# Side-chain requirements of a minibinder against a Roseobacteraceae flavodoxin

The site on this Roseobacteraceae flavodoxin poses a mixed chemical problem. Glycines and alanines offer little side chain to grip, while nearby hydrophobic residues and charged arginines call for different kinds of partner. A 78-residue minibinder addresses this surface with two helices.

Target sequence: MTTLVTCYSLTGHTDTVENSIADRLGAKTEPIVERTARAGLLGSSVGAVNALLGRKSAIAAPLRDPSDFDLVILGTPVWAGAPAPAVNAYIDRHRDALDRVAFFCTQGKFGAAGALSRMGRRLGHPPLATLVVNEDEIEDSALDEKIEAFLSDLRDAGDRA

Starting binder sequence: STEAVEKREEEMRAKLIAMLTEYAKLFDELMEVKETDPELAKELEKQMKEIKKQYKKDMKEYDKMMTKYWKRWKKENQ

Here is the predicted structure of the unmutated complex.
């Protein structure tokens, strides 16, 4: 089984979780890259509105084609209870390659359920497993425990008869 | 009903968007005047604080609703 872990990350929190998952699985990674950089406080406010509206942003074509992988693990920061617009664009662009998918997200304190729900509904089916990481957990041993539970859920989803 | 649930979600989402939009507008106004009109800056900061309070309250309520929808949707679509 080949696995791709891919995410959008503005401040690096989601990238850290991506790398931790990939290291444990021996998976390939690739960032979701927006064509236009976000800047300052105005960019943050606009991003939150666009995320709640379900809008997408322009993204670069990935160097790794998700259709080449048996499993895609897709990550997003939670912006106002929604996934980042770049992640919406990734789902729309690569829907046919996301039959076997898992989600992860990074949040401040809440909003993950909204983000995960929007990702699943946009994709048209639920993920095999989900991981929610609070930003204050990223430099803590709690992250390791959450990732191990997530990987156990993924194995169980694959093994069910 | 499914239609009533979707309408409620849209209404809550619209309120959140309106608050974020007003907050951003007030921030821009504050940046224009903060060095030249301290009384107006104080008033703008007061308005922003009130919006932030209401946004946090409404966002927690929205998160509770979306948690229920997420659990239900997963069950119905597995």
């Amino acid at each position: 089984m080949t696995t791709l872990v891919t995410c959008y990350s503005l401040t690096g929190h989601t990238d850290t979780v991506e790398n931790s998952i990939a290291d444990r699985l021996g998976a390939k990674t690739e960032p979701i890259v927006e064509r236009t950089a976000r800047a300052g406080l105005l960019g943050s406010s606009v991003g939150a509105v666009n995320a709640l509206l379900g809008r997408k942003s322009a993204i670069a074509a990935p160097l790794r084609d998700p259709s080449d992988f048996d499993l895609v693990i897709l990550g997003t920061p939670v912006w106002a209870g929604a996934p980042a617009p770049a992640v919406n664009a990734y789902i729309d662009r690569h829907r046919d390659a996301l039959d076997r998918v898992a989600f992860f997200c990074t949040q401040g304190k809440f909003g993950a359920a909204g983000a995960l729900s929007r990702m699943g509904r946009r994709l048209g089916h639920p993920p095999l497993a989900t991981l929610v990481v609070n930003e204050d957990e990223i430099e803590d041993s709690a992250l390791d425990e959450k990732i191990e539970a997530f990987l156990s859920d993924l194995r169980d989803a694959g093994d069910r008869a | 009903s499914t239609e009533a649930v979707e309408k409620r979600e849209e209404e809550m989402r619209a309120k959140l968007i309106a608050m974020l939009t007003e907050y951003a507008k007030l921030f821009d106004e504050l940046m224009e005047v903060k060095e030249t009109d301290p009384e107006l800056a104080k008033e703008l900061e007061k308005q922003m604080k009130e919006i932030k309070k209401q946004y946090k309250k409404d966002m927690k309520e929205y998160d509770k609703m979306m948690t229920k929808y997420w659990k239900r949707w997963k069950k119905e679509n597995q």

All structures and binding outcomes described here are computed predictions, not measurements. Each mutant is made from and compared with the parent, meaning the best design so far. Substitutions are always in the binder.

## 1. E9Y

E9, on helix 1, forms a salt bridge with target R118. With E9Y, the predicted hold on the target loosens. The mutant has no reliable pose, but a plausible cause is that neutral tyrosine cannot replace the charge pairing.

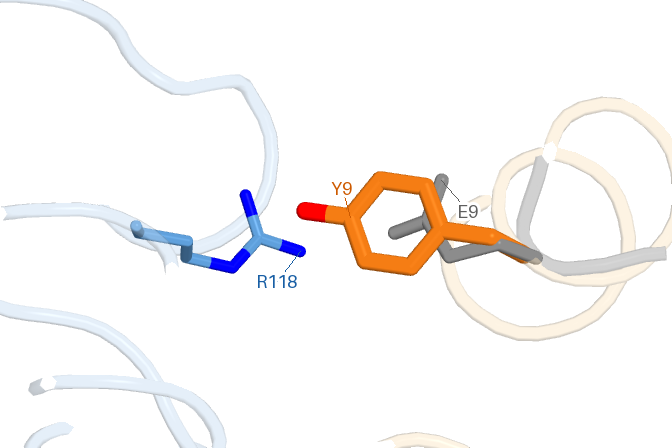
E9Y overlaid on the parent's pose near target R118, with the old side chain gray, the new one orange and the target blue. Here and below, any dashes link polar atoms that lie close in one sampled model; the text counts only contacts that most of the models share.

## 2. L20M

L20, on helix 1, rests against target A48 and V49. The model indicates impaired binding for L20M and leaves the binder's placement uncertain. Flexible methionine may fit these small hydrophobic residues less snugly than branched leucine.

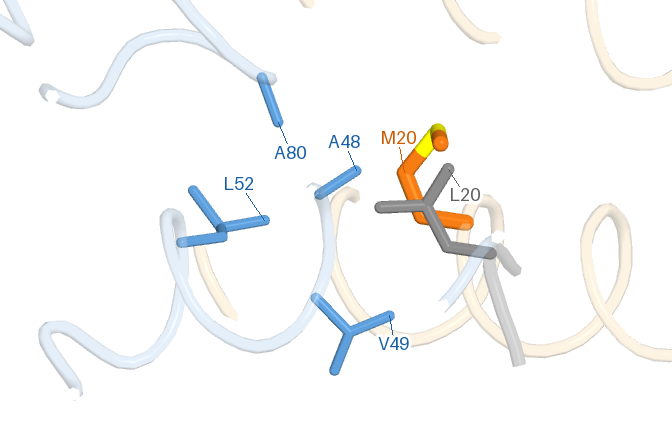
L20M with target A48, V49, L52 and A80.

## 3. D63N

D63, on helix 2, touches target F110 and hydrogen-bonds to the G111 backbone. D63N is predicted to be affinity-reducing, and no dependable complex emerges. Asparagine is similar in size but neutral, which suggests that the carboxylate matters, perhaps as the stronger hydrogen-bond acceptor.

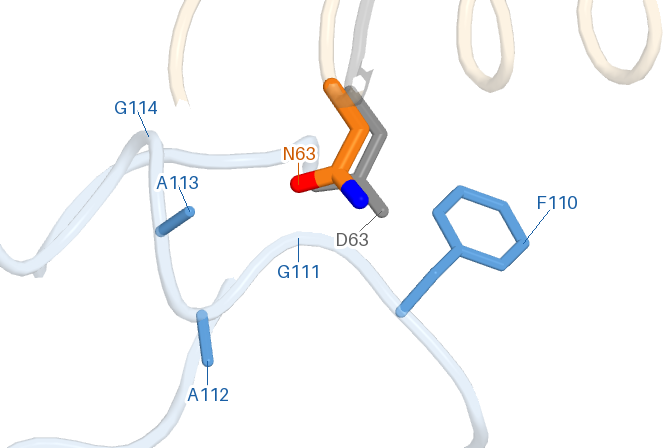
D63N beside target residues F110 to G114.

## 4. W73Q

W73, on helix 2, covers target G120, R121, H125 and P126. Given W73Q, modelled binding drops. The new contacts cannot be assigned, but glutamine probably lacks the broad, flat face needed to cover this patch.

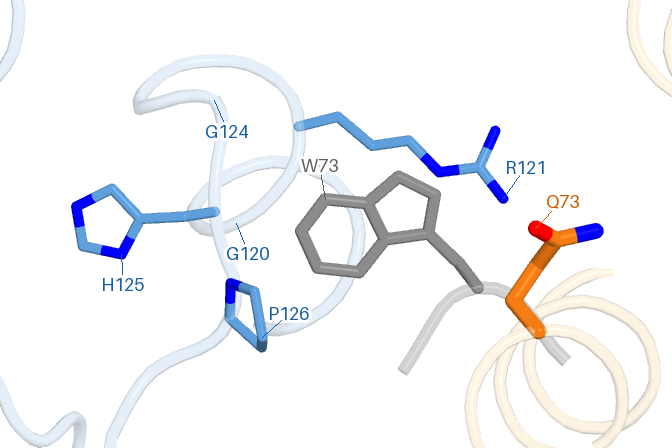
W73Q overlaid on the parent's pose, with target G120, R121, H125 and P126.

## 5. W70F and N77R

On helix 2, W70 lies against target A113, L116, S117, P127 and T130, while N77 meets target P126. With both substitutions, the computed hold loosens and the pose becomes uncertain. The smaller ring may leave a gap, or the added positive charge may be unwelcome; the effects are not separated.

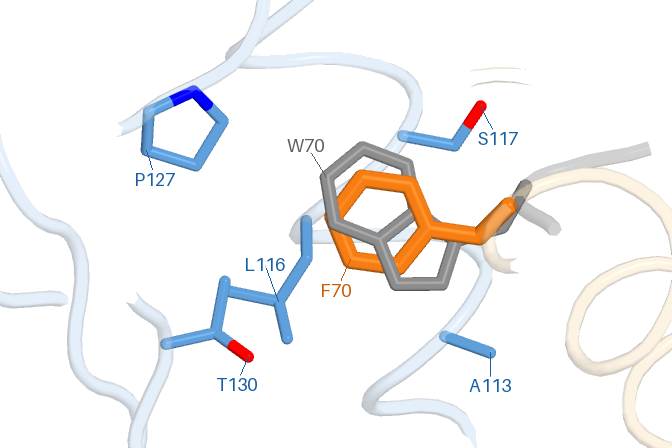
W70F with target A113, L116, S117, P127 and T130.

## 6. M59V

M59, on helix 2, contacts target A80 and F110. The prediction for M59V is impaired binding, without a well-defined complex. Valine may be too short to reach both partners, and it is also less favorable in a helix.

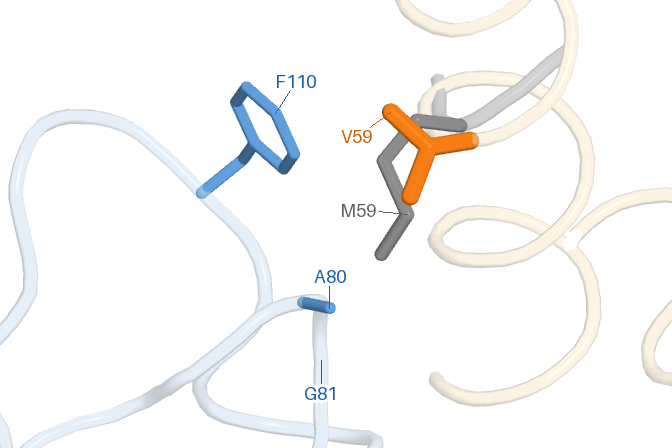
M59V with target A80, G81 and F110.

## 7. W73F

The parent's W73 spans target G120, R121, H125 and P126. W73F is predicted to be roughly affinity-neutral and is not carried forward. Phenylalanine keeps the same partners, suggesting that an aromatic face suffices without tryptophan's ring nitrogen.

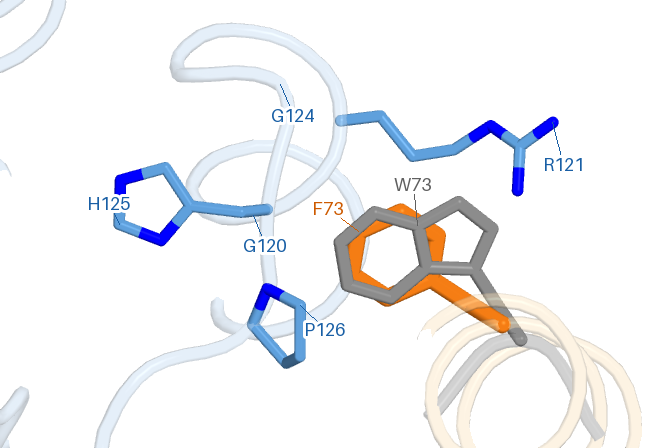
W73F with target G120, R121, H125 and P126.

## 8. I17V

I17, on helix 1, sits against target L52 and L53. Given I17V, computed binding stays about level, and the parent is retained. Valine reaches both leucines, and binder L16 gains contact with target L52, so this hydrophobic patch appears to accommodate a slightly smaller residue.

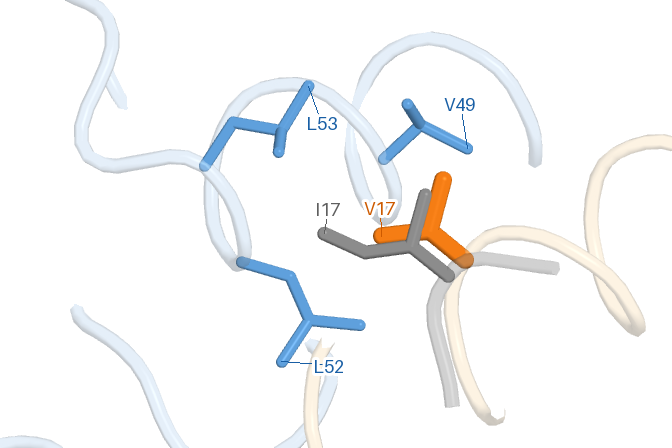
I17V with target V49, L52 and L53.

## 9. L20K and Y62R

L20 contacts target A48 and V49, and Y62, on helix 2, hydrogen-bonds to target R118. With this pair, the modelled hold loosens, and no trustworthy pose remains. Lysine would bring charge to a nonpolar patch, and arginine could repel target R118; either may be responsible.

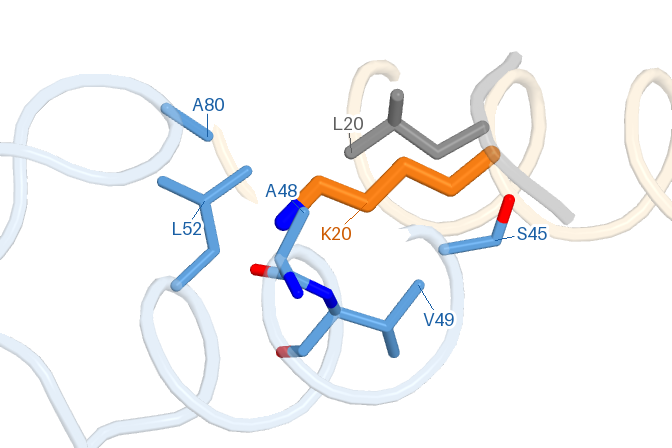
L20K overlaid on the parent's pose, with target S45, A48, V49, L52 and A80.

## 10. W73T and N77I

W73 lies over target G120, R121, H125 and P126, sharing the proline with binder N77. The model returns impaired binding for the pair and cannot place the binder reliably. Loss of the aromatic face would fit mutants 4 and 7, although N77I may contribute.

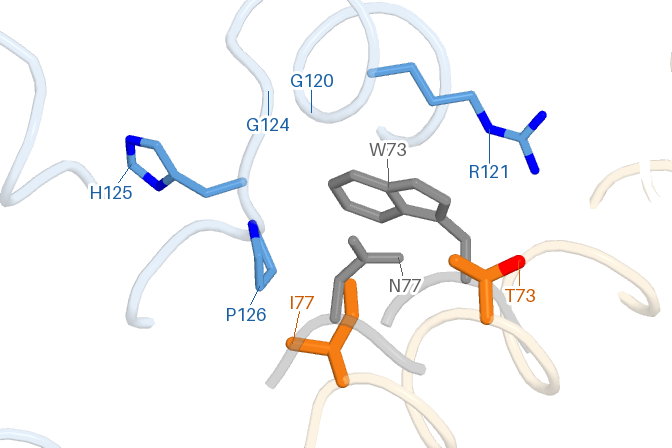
W73T and N77I overlaid on the parent's pose, with target G120, R121, H125 and P126.

## 11. W73P

Proline replaces the tryptophan that covers target G120, R121, H125 and P126. W73P is computed to be affinity-reducing, with the binding geometry unresolved. Besides removing the aromatic ring, proline lacks a backbone NH and may distort helix 2.

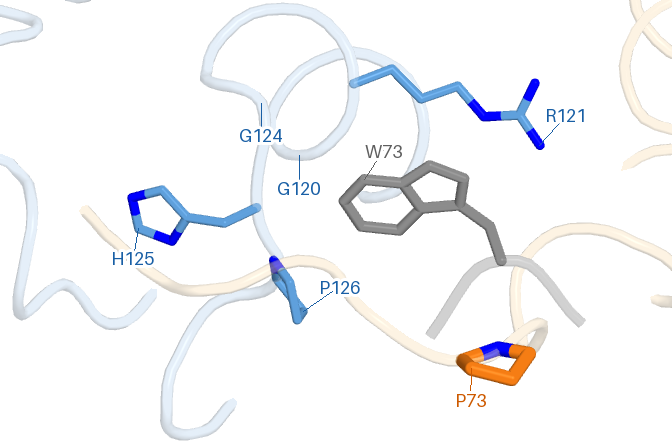
W73P overlaid on the parent's pose, with target G120, R121, H125 and P126.

## 12. E9A and M59Y

E9 pairs with target R118, and M59 touches target A80 and F110. Given both substitutions, predicted binding drops, and the contacts are uncertain. Alanine cannot form the salt bridge and tyrosine may crowd the target's loops, but neither effect is isolated.

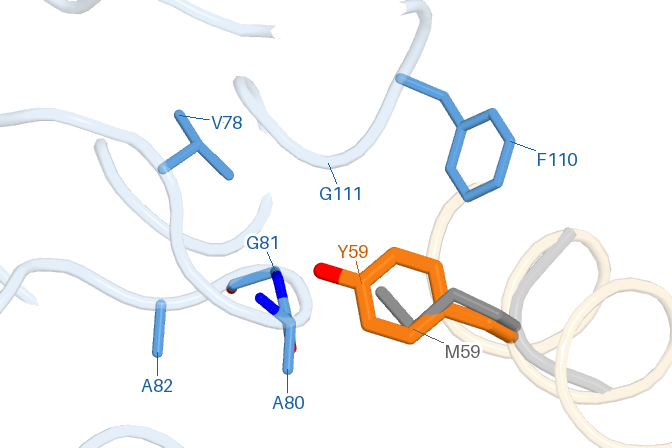
M59Y overlaid on the parent's pose, with target A80, G81, F110 and their neighbors.

## 13. L16F

L16, on helix 1, only grazes target L52. With L16F, the predicted hold tightens greatly, and this mutant becomes the parent.

F16 packs against target L52, probably because the larger ring fills space that leucine leaves open. Elsewhere, binder E9 gains a salt bridge with target R121, M59 reaches target G81, and M66 meets target A113. Binder W70 loses target A113, and Y62 loses its hydrogen bond to target R118. The benefit may therefore come partly from a resettling of the whole interface.

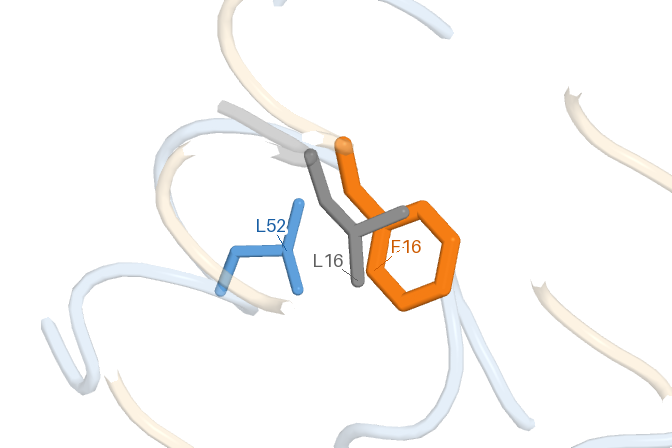
L16F with target L52.

## 14. Q78K

Q78, in the binder's terminal loop, makes only glancing contact with target P126. The model shows essentially unaltered binding for Q78K, which is not kept. Lysine is equally peripheral, which likely explains the tolerance. Binder R13 gains a hydrogen bond to the target L52 backbone without evident benefit.

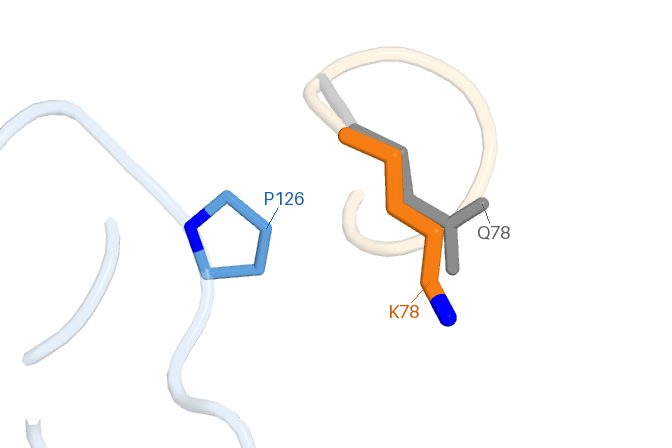
Q78K with target P126.

## 15. E9L and R13K

E9 now forms salt bridges with target R118 and R121. R13, a turn along helix 1, touches target L52 and lies near the like charge of R118. Together, the substitutions are predicted to be strongly affinity-reducing, leaving no credible pose. Lysine preserves a charge whereas leucine removes one, so E9L is the likelier cause, though it is not tested alone.

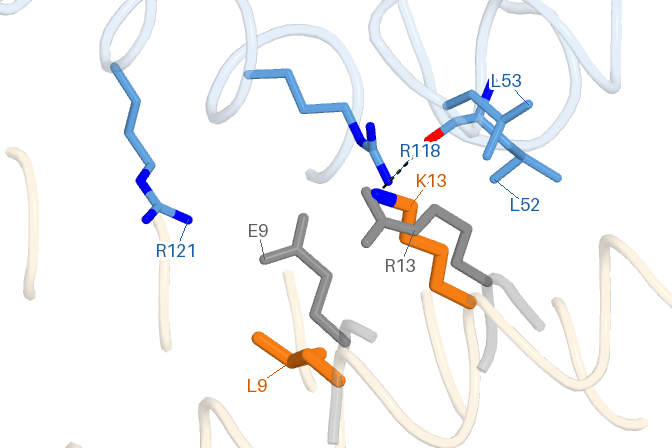
R13K and E9L with target L52, L53, R118 and R121.

## 16. R13H and T67I

R13 contacts target L52 close to R118, while T67, on helix 2, scarcely reaches target A113. Given R13H and T67I, modelled binding rises, and both join L16F in the new parent.

H13 packs against target A80 and R118 and hydrogen-bonds to the A80 backbone, while I67 settles on target A113. Binder F16 shifts from target L52 to A80, E9 adds packing against target R118, and A24 meets target S45. Binder I17 loses target L52, and W70 loses a contact with target G120. Mostly neutral histidine may relieve charge repulsion, and isoleucine may improve nonpolar packing, but their separate contributions are unknown.

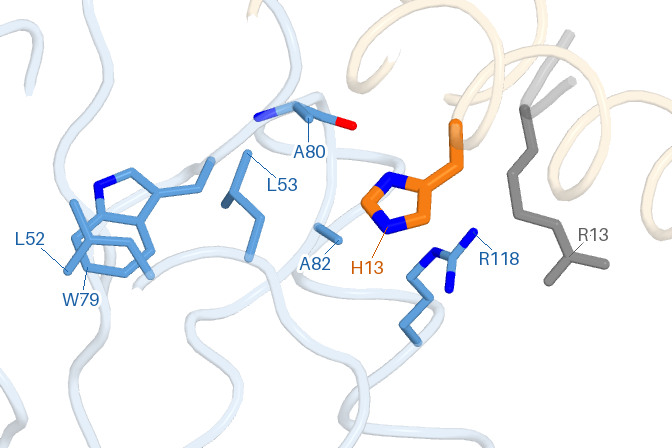
R13H with target L52, L53, W79, A80, A82 and R118.

## 17. E9M

E9 lies against target R118 and forms salt bridges with both R118 and R121. With E9M, the computed hold loosens sharply, and the parent stands.

M9 merely brushes target R121. Binder H13 loses its packing on target A80 and R118 and its bond to the A80 backbone, hydrogen-bonding to R118 instead, while binder I17 regains target L52. Methionine is comparable to glutamate in length, so the missing charge is the likely cause. The salt bridges may also help to position binder H13.

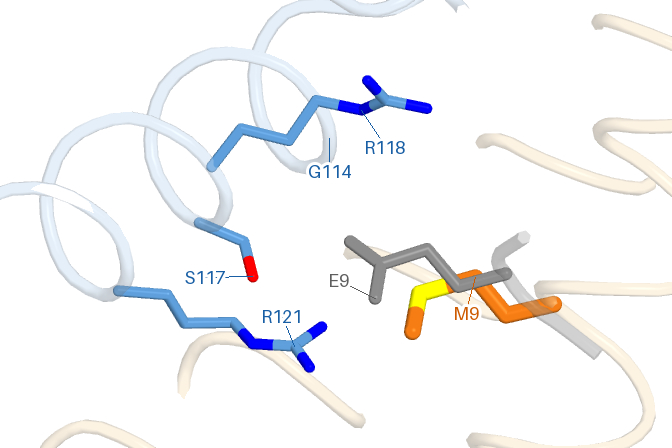
E9M with target G114, S117, R118 and R121.

## The resulting design and the target's preferences

The best design is mutant 16, which carries R13H, L16F and T67I. It is predicted to bind far better than the starting design, with a confidently modelled interface.

Final binder sequence: STEAVEKREEEMHAKFIAMLTEYAKLFDELMEVKETDPELAKELEKQMKEIKKQYKKDMKEYDKMMIKYWKRWKKENQ

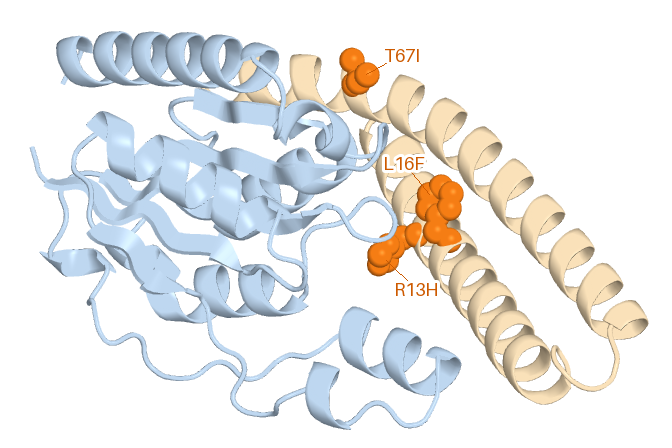
The final complex, with the target pale blue, the binder pale orange and the side chains that differ from the start as orange spheres.

On binder helix 1, the predictions favor glutamate at position 9, facing target R118 and R121, and phenylalanine at 16. Histidine at 13 is favored in combination with isoleucine at 67 on helix 2. Position 17 accepts isoleucine or valine, and leucine fares best of the residues tried at 20. In the final complex, binder D28 also hydrogen-bonds to target S45 and the V46 backbone, and binder Y69 to target R121, although neither position is tested.

On helix 2, the predictions favor methionine at 59 against target A80 and F110, aspartate at 63 against the target G111 backbone, and tryptophan or phenylalanine at 73 over target G120, R121, H125 and P126. Binder W70 appears worth keeping, though it is changed only as part of a pair. The predictions disfavor neutralizing either E9 or D63, shortening M59 to valine, and removing the aromatic ring at 73. Less certainly, they also argue against adding positive charge beside the target's arginines or nonpolar patches.